The target is a bacterial chaperone of the HypC/HybG/HupF family, small proteins that help assemble hydrogenases. The binding site brings together its N-terminus, a turn between two strands, a short loop, and the end of a helix with the C-terminal tail. The binder is a 123-residue nanobody, numbered here sequentially along its chain.

Target sequence: MCMAIPSQIRSIDGVNATVECFGVSRVVNLMLLPEPAAVGDYVIVQAGGFAMEKLEPADALEALDYFARVLVEP

Starting nanobody: QVQLVESGGGLAKPGGSLRLSCVATGTTSKPPDMGWYRQAPGKDRELVAEIDILGGTNYADSVKGRFTISRDDAKNAVYLQMSDLKSEDTAVYYCNIALLKRRGGRIYMESYWGQGTRVTVSS

Backbone model:
């Protein structure tokens, strides 16, 4: 769920993080990320609940703006 | 009202194939995520496959190499091609889509589920 849309880390507890995407929060596992994660980072989450990739903030915000403009009904 | 209509389930023999279809009506928005879940008797619902709006896919390990998910955005449809079916694939299969909705100036993601289509694989 939200595989293409960036999620933002809101809290971290060990190897797990709570992320938020357009008002939906979920717990994801960070063990597959190739680099350390911090609160505020943007990640792409694969089905099964694993964060797979960190995004630069500018790229993440651009993607979020794009999806907000093109996928939301008027 | 958003409605999901699943079809394509039924009875298959081991090694056989089925193609599940799910069409979303009542919306013109393209779903950012679409997927198939299944629930066997006495078990929890589990992810089978999902596909994002960019065509990225993810599969449960138990179905990799046998099932293929695809989407048709013109029809707001998602498909599951099931090949090399096994008895453990017997379950009710549910379509799931996520849509972005605006409420009070904010944008929220909402999830919708189909009623399910039964797949039975037996000798």
């Amino acid at each position: 769920m939200c595989m293409a849309i960036p999620s933002q880390i809101r809290s971290i507890d060990g190897v797990n993080a709570t992320v938020e995407c357009f008002g939906v929060s979920r717990v994801v596992n960070l063990m597959l990320l190739p680099e350390p994660a911090a609160v505020g980072d943007y990640v792409i989450v694969q089905a099964g609940g694993f964060a797979m990739e960190k995004l630069e903030p500018a790229d993440a915000l651009e993607a979020l703006d794009y999806f907000a403009r093109v996928l939301v009904e008027p | 009202q958003v409605q999901l209509v699943e079809s394509g389930g039924g009875l298959a023999k081991p090694g056989g194939s089925l193609r599940l279809s799910c069409v979303a009506t009542g919306t013109t928005s393209k779903p950012p995520d679409m997927g198939w879940y299944r629930q066997a008797p006495g078990k929890d619902r589990e992810l089978v496959a999902e596909i994002d709006i960019l065509g990225g896919t993810n599969y449960a390990d138990s179905v990799k190499g046998r099932f293929t998910i695809s989407r048709d955005d013109a029809k707001n449809a998602v498909y599951l091609q099931m090949s090399d079916l096994k008895s453990e694939d017997t379950a009710v299969y549910y379509c799931n889509i996520a849509l972005l909705k605006r409420r009070g100036g904010r944008i929220y993601m909402e999830s919708y589920w189909g009623q399910g289509t039964r797949v039975t694989v037996s000798s």

Every structure and binding outcome below was predicted by computer rather than measured. Each variant was built on the running best, initially the starting nanobody, and compared with it.

The first variant combined Tyr108→Gln and Met109→Tyr in CDR3. Tyr108 had rested on target Gly23, while Met109 touched target Cys2 and Phe22 and shared a backbone hydrogen bond with Phe22. The variant was predicted to associate far more readily and became the running best. Gln108 only grazed the target, but Tyr109 kept the old contacts, added Met1 and Val24, and hydrogen-bonded to the Cys2 backbone. A ring with a polar tip probably suits this mix of greasy side chains and exposed backbone, though neither mutation was tested alone.

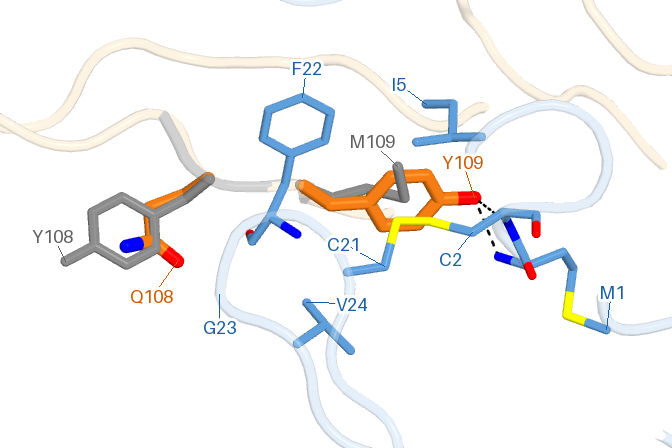
Met109→Tyr and Tyr108→Gln near target Met1, Cys2, Phe22, Gly23 and Val24, with old side chains gray, new ones orange and target residues blue. Throughout, dashed lines are the polar contacts of just the one model drawn; a bond that most other predictions lack is treated as absent in the text.

Pro32→Phe and Glu50→Leu replaced a CDR1 proline lying against target Ile5 and Leu71 and a CDR2 glutamate touching Met3. Predicted affinity fell sharply, and no reliable bound structure emerged. Phenylalanine may have been too bulky for the proline's niche, or the glutamate may have been missed.

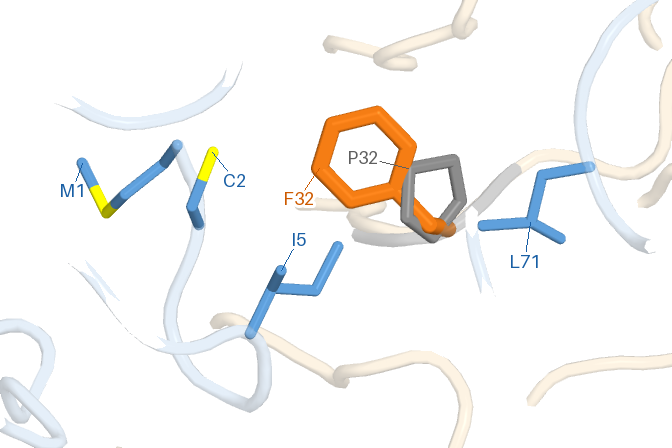
Pro32→Phe near target Ile5 and Leu71.

Next came Ser29→Arg with Asp33→Phe. Ser29 had hydrogen-bonded to the backbone of target Glu73, while Asp33 touched Met1 and hydrogen-bonded to the Cys2 backbone. The modelled interaction was greatly weakened, with no dependable pose. Phenylalanine cannot make the aspartate's hydrogen bond, which is one plausible cause.

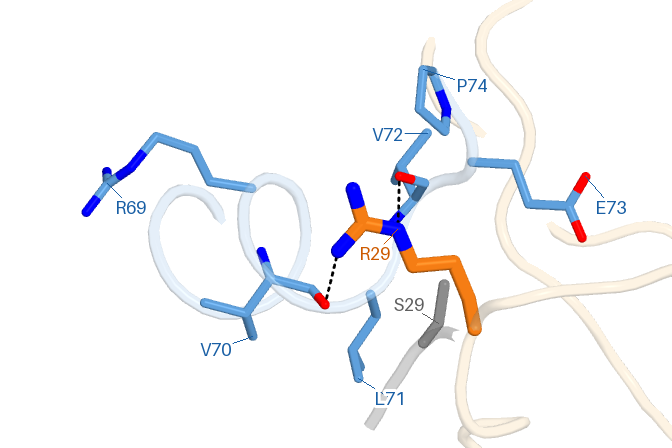
Ser29→Arg beside target Leu71, Val72 and Glu73.

Asp33→Glu lengthened that same aspartate, while Ile107→Leu reshaped a side chain nestled among target Phe22, Ala68 and Val72. This variant was expected to bind far less readily, and its placement was uncertain. Both mutations preserve chemistry, so exact reach or shape seems to matter at one position or both.

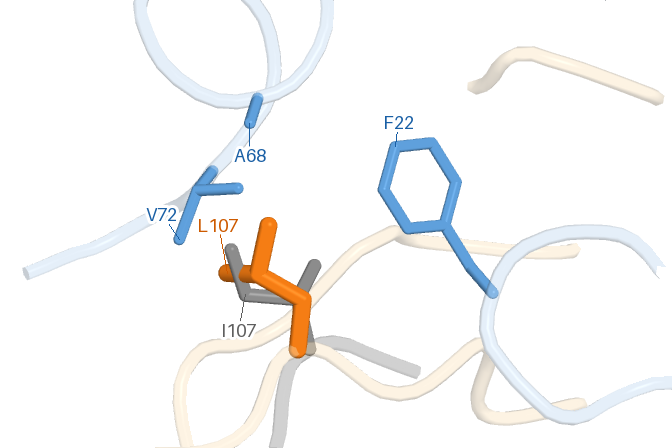
Ile107→Leu among target Phe22, Ala68 and Val72.

Gly26→Arg, at a position just brushing target Glu73, was paired with Pro32→Phe over Ile5 and Leu71. Computed affinity dropped steeply, leaving no trustworthy complex. Two losses now shared Phe32, casting suspicion on it without isolating it.

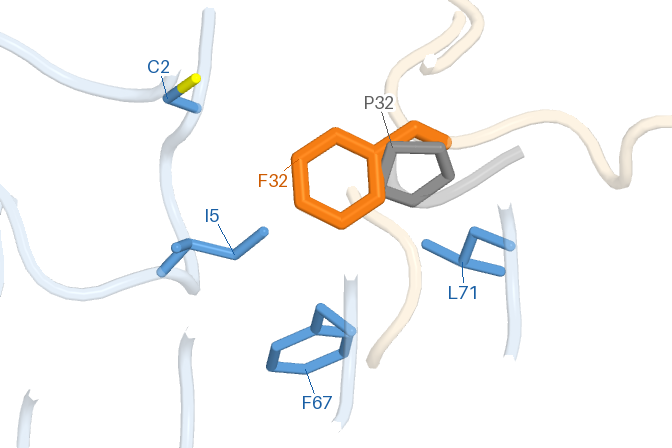
Pro32→Phe with target Cys2, Ile5, Phe67 and Leu71.

Pro32→Gly and Asp33→Leu changed the neighbors that touched target Ile5 and Leu71, and Met1 and Cys2, respectively. The predicted interaction was much weaker, without a settled binding mode. Glycine likely loosened the loop, while leucine has no polar group to offer the target's backbone.

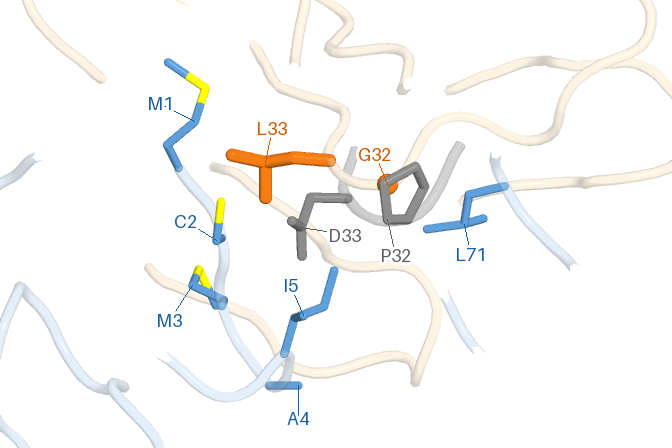
Asp33→Leu and Pro32→Gly near target Met1, Cys2, Ile5 and Leu71.

Another variant paired Asp33→Leu with Gly26→Ser, at the fringe near target Glu73. It was predicted to associate far less readily and could not be placed with confidence. Since Gly26 made so little contact, losing the aspartate's bond to Cys2 is the likelier explanation, although glycine can matter for loop shape.

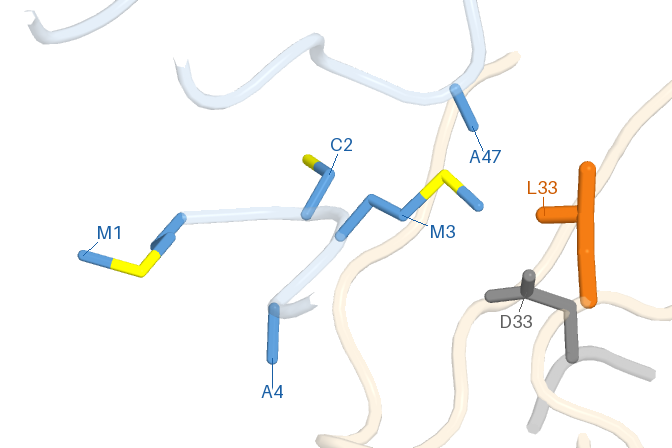
Asp33→Leu beside target Met1, Cys2 and Met3.

Pro32→Leu and Tyr109→Arg replaced the proline on target Ile5 and Leu71 and the tyrosine spanning Met1, Cys2, Phe22 and Val24. Expected affinity decreased greatly, with no credible pose. Arginine may fit poorly because it brings a positive charge to a largely nonpolar patch beside the target's amino terminus.

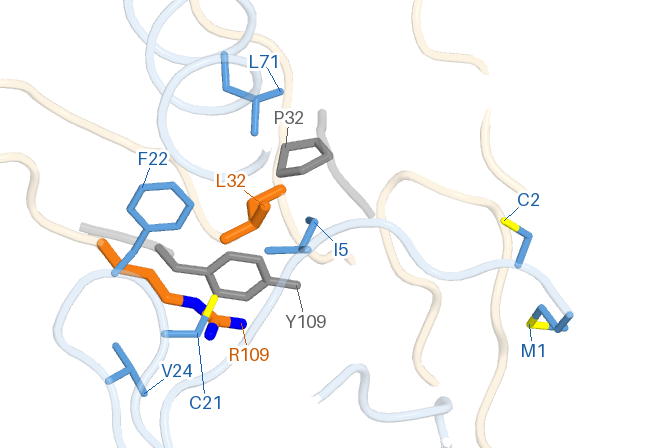
Tyr109→Arg and Pro32→Leu near target Cys2, Ile5, Phe22 and Leu71.

Asp52→Ile altered a CDR2 residue lying on target Met3 and Ala4, and Ile107→Val trimmed the contact with Phe22, Ala68 and Val72. The modelled interaction was severely weakened and its geometry unresolved. Valine might underfill its hollow, or branched isoleucine might crowd the target's N-terminal segment.

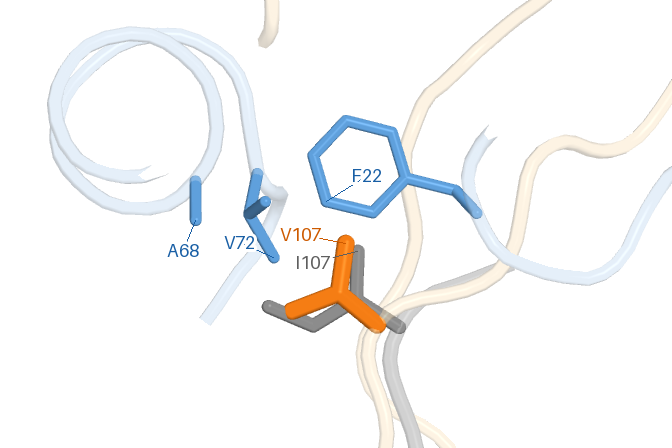
Ile107→Val facing target Phe22, Ala68 and Val72.

Asp33→Trp and Tyr109→Trp changed both residues that hydrogen-bonded to the target's Cys2 backbone. The variant was predicted to bind much less readily, and no convincing complex formed. There may be no room for such large rings around Met1 and Cys2.

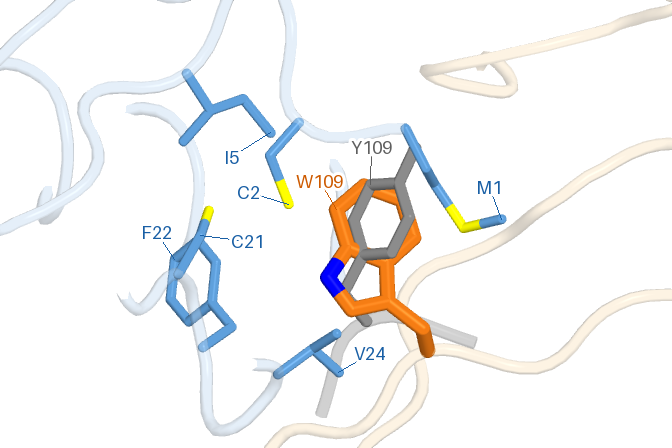
Tyr109→Trp near target Met1, Cys2, Phe22 and Val24.

Gly26→Arg, near target Glu73, was then combined with Asp52→Gln over Met3 and Ala4. Computed affinity fell a long way, and the pose was unreliable. Both positions had appeared in earlier losses, but the contacts do not reveal which mattered here.

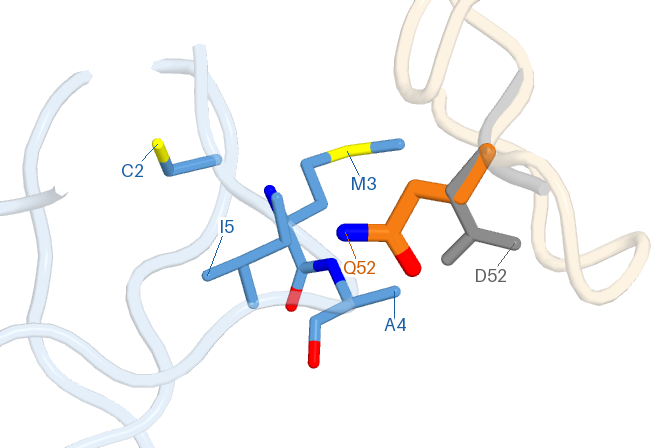
Asp52→Gln, overlaid on the earlier design's pose, beside target Met3 and Ala4.

Thr28→Asn changed a residue skimming target Glu73 and Pro74, while Tyr109→Phe removed just the hydroxyl from the ring beside Cys2 and Phe22. The predicted interaction was greatly weakened, with no secure placement. The hydroxyl may therefore matter, though Asn28 could instead have disturbed CDR1.

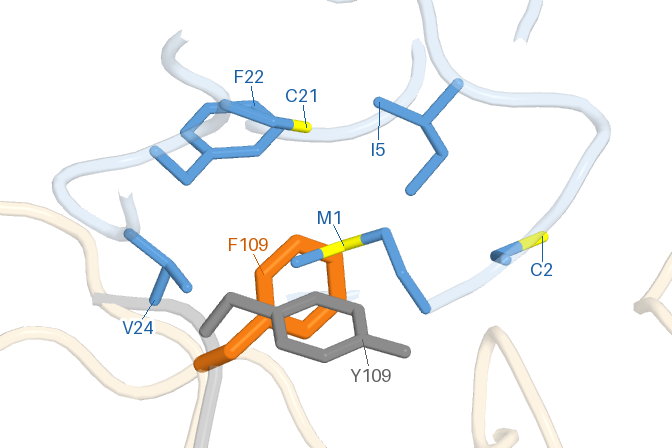
Tyr109→Phe near target Met1, Cys2, Phe22 and Val24.

Pro32→Leu returned alongside Tyr109→Ser, changing the contacts with target Ile5 and Leu71 and with the patch around Phe22. This variant was expected to associate less readily. Leu32 touched only Ile5, and Ser109 kept only the backbone bond to Phe22. Binder Asp33 lost its bond to Cys2 and Glu50 its contact with Met3. New contacts from binder Lys30, Leu54 and Asn58 apparently could not compensate.

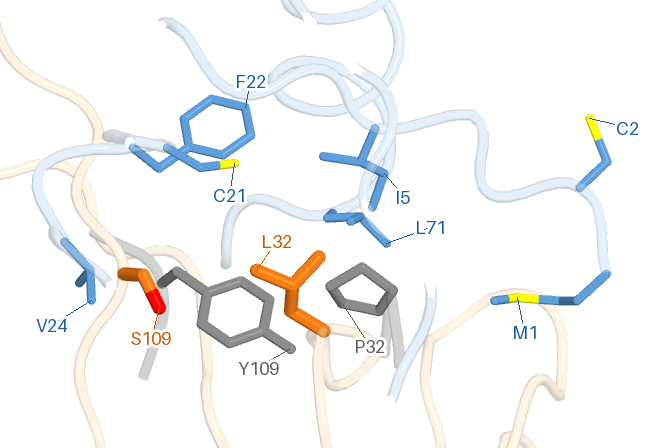
Tyr109→Ser and Pro32→Leu near target Cys2, Ile5, Phe22 and Leu71.

Lys30→Arg and Leu54→Phe replaced a lysine grazing target Leu71 and a leucine resting on Ala4. Predicted affinity increased, making this the running best. Arg30 remained marginal, whereas Phe54 kept Ala4 and also reached Phe67. That added aromatic contact is the likelier source of the gain.

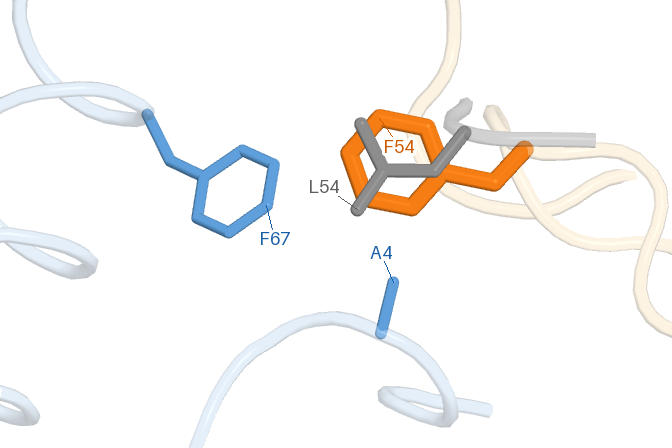
Leu54→Phe beside target Ala4 and Phe67.

Asp33→Ser and Tyr109→Arg again changed the two residues flanking target Met1 and Cys2. The modelled interaction was much weaker, with no reliable pose. Serine may be too short to stand in for aspartate, and arginine lacks the ring that lay against Phe22 and Val24.

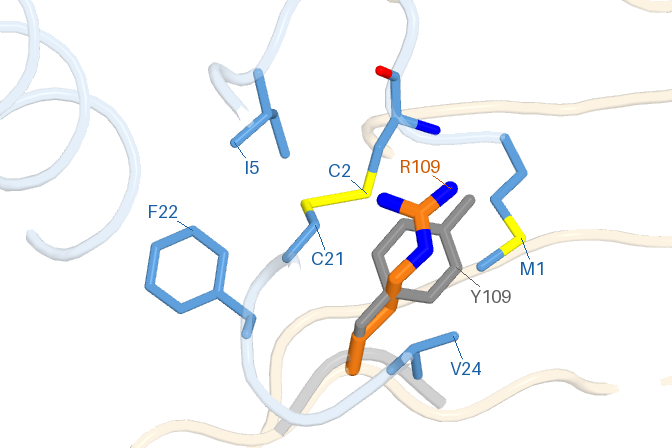
Tyr109→Arg, overlaid on the earlier design's pose, near target Met1, Cys2, Phe22 and Val24.

Thr28→Ser and Ser29→Arg addressed the target's tail, where Thr28 made a backbone hydrogen bond to Glu73 and Ser29 bonded to the backbone of Leu71 and Glu73. The variant was predicted to associate more readily and became the running best. Ser28 kept its bond and touched Pro74, while Arg29 lay along Leu71 and Glu73, bonding to Glu73 through its own backbone. Binder Leu99 and Lys101 now packed against Glu73, although Lys101 lost its salt bridge. The benefit therefore seems to reflect closer packing more than charge pairing. It also suggests that Phe33 was the problem in the earlier Arg29 variant.

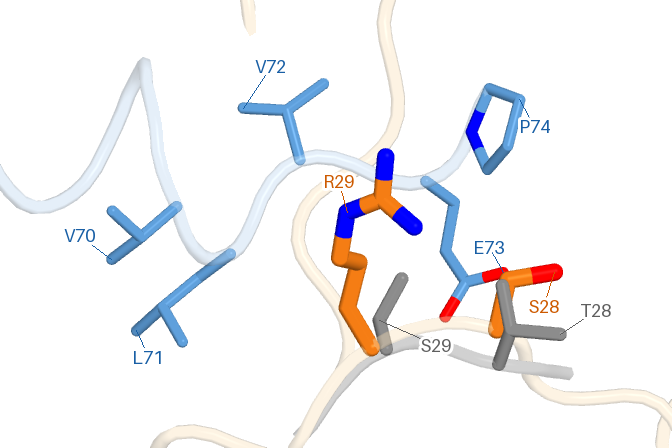
Ser29→Arg and Thr28→Ser along target Leu71, Glu73 and Pro74.

Thr27→Asn and Asn58→Gly replaced a threonine just brushing target Glu73 and an asparagine resting on Ala47. Computed affinity increased, and both mutations were kept. Neither new residue made much contact, but binder Asp33 gained a hydrogen bond to the Met3 backbone, and framework Leu47 met target Ala47. Removing the side chain at position 58 may have let the proteins settle closer.

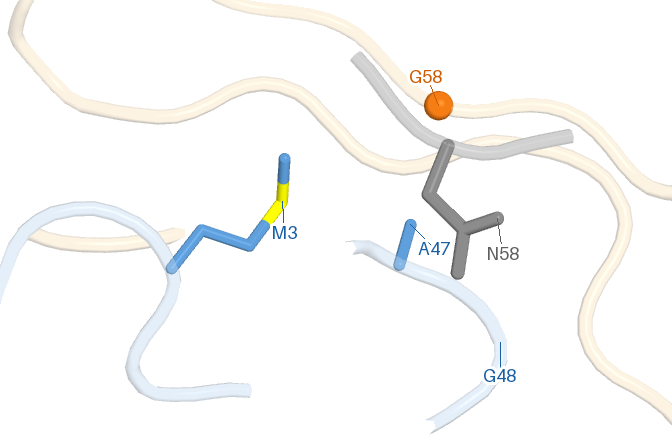
Asn58→Gly near target Met3, Ala47 and Gly48.

That variant was the overall best, with a confidently modelled interface and far better predicted binding than the start. It carried Thr27→Asn, Thr28→Ser, Ser29→Arg, Lys30→Arg, Leu54→Phe, Asn58→Gly, Tyr108→Gln and Met109→Tyr.

Final nanobody: QVQLVESGGGLAKPGGSLRLSCVATGNSRRPPDMGWYRQAPGKDRELVAEIDIFGGTGYADSVKGRFTISRDDAKNAVYLQMSDLKSEDTAVYYCNIALLKRRGGRIQYESYWGQGTRVTVSS

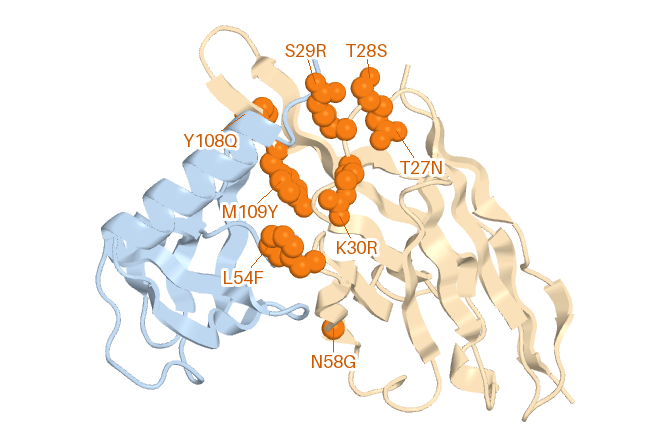
The whole final complex, with the target pale blue, the binder pale orange and side chains that differ from the start as orange spheres.

The predictions favor a binder that meets the target's N-terminal backbone with well-placed polar groups: Asp33 for Cys2 and Met3, Glu50 for Met1, and Tyr109 for Cys2, its ring also covering Phe22 and Val24. Around these, they favor nonpolar packing from Pro32 on Ile5, Phe54 on Ala4 and Phe67, and Leu100 and Ile107 on Phe22 and Val72. Small Ser28 and long Arg29 suit the tail, while glycine at 58 appears to leave useful room.

They argue against replacing binder Pro32, Asp33, Asp52, Ile107 or Tyr109, even with a close relative, and against changing Gly26. Because mutations always came in pairs, these warnings are inferences, best supported at positions 32, 33 and 109, where several different replacements all accompanied weaker predicted binding.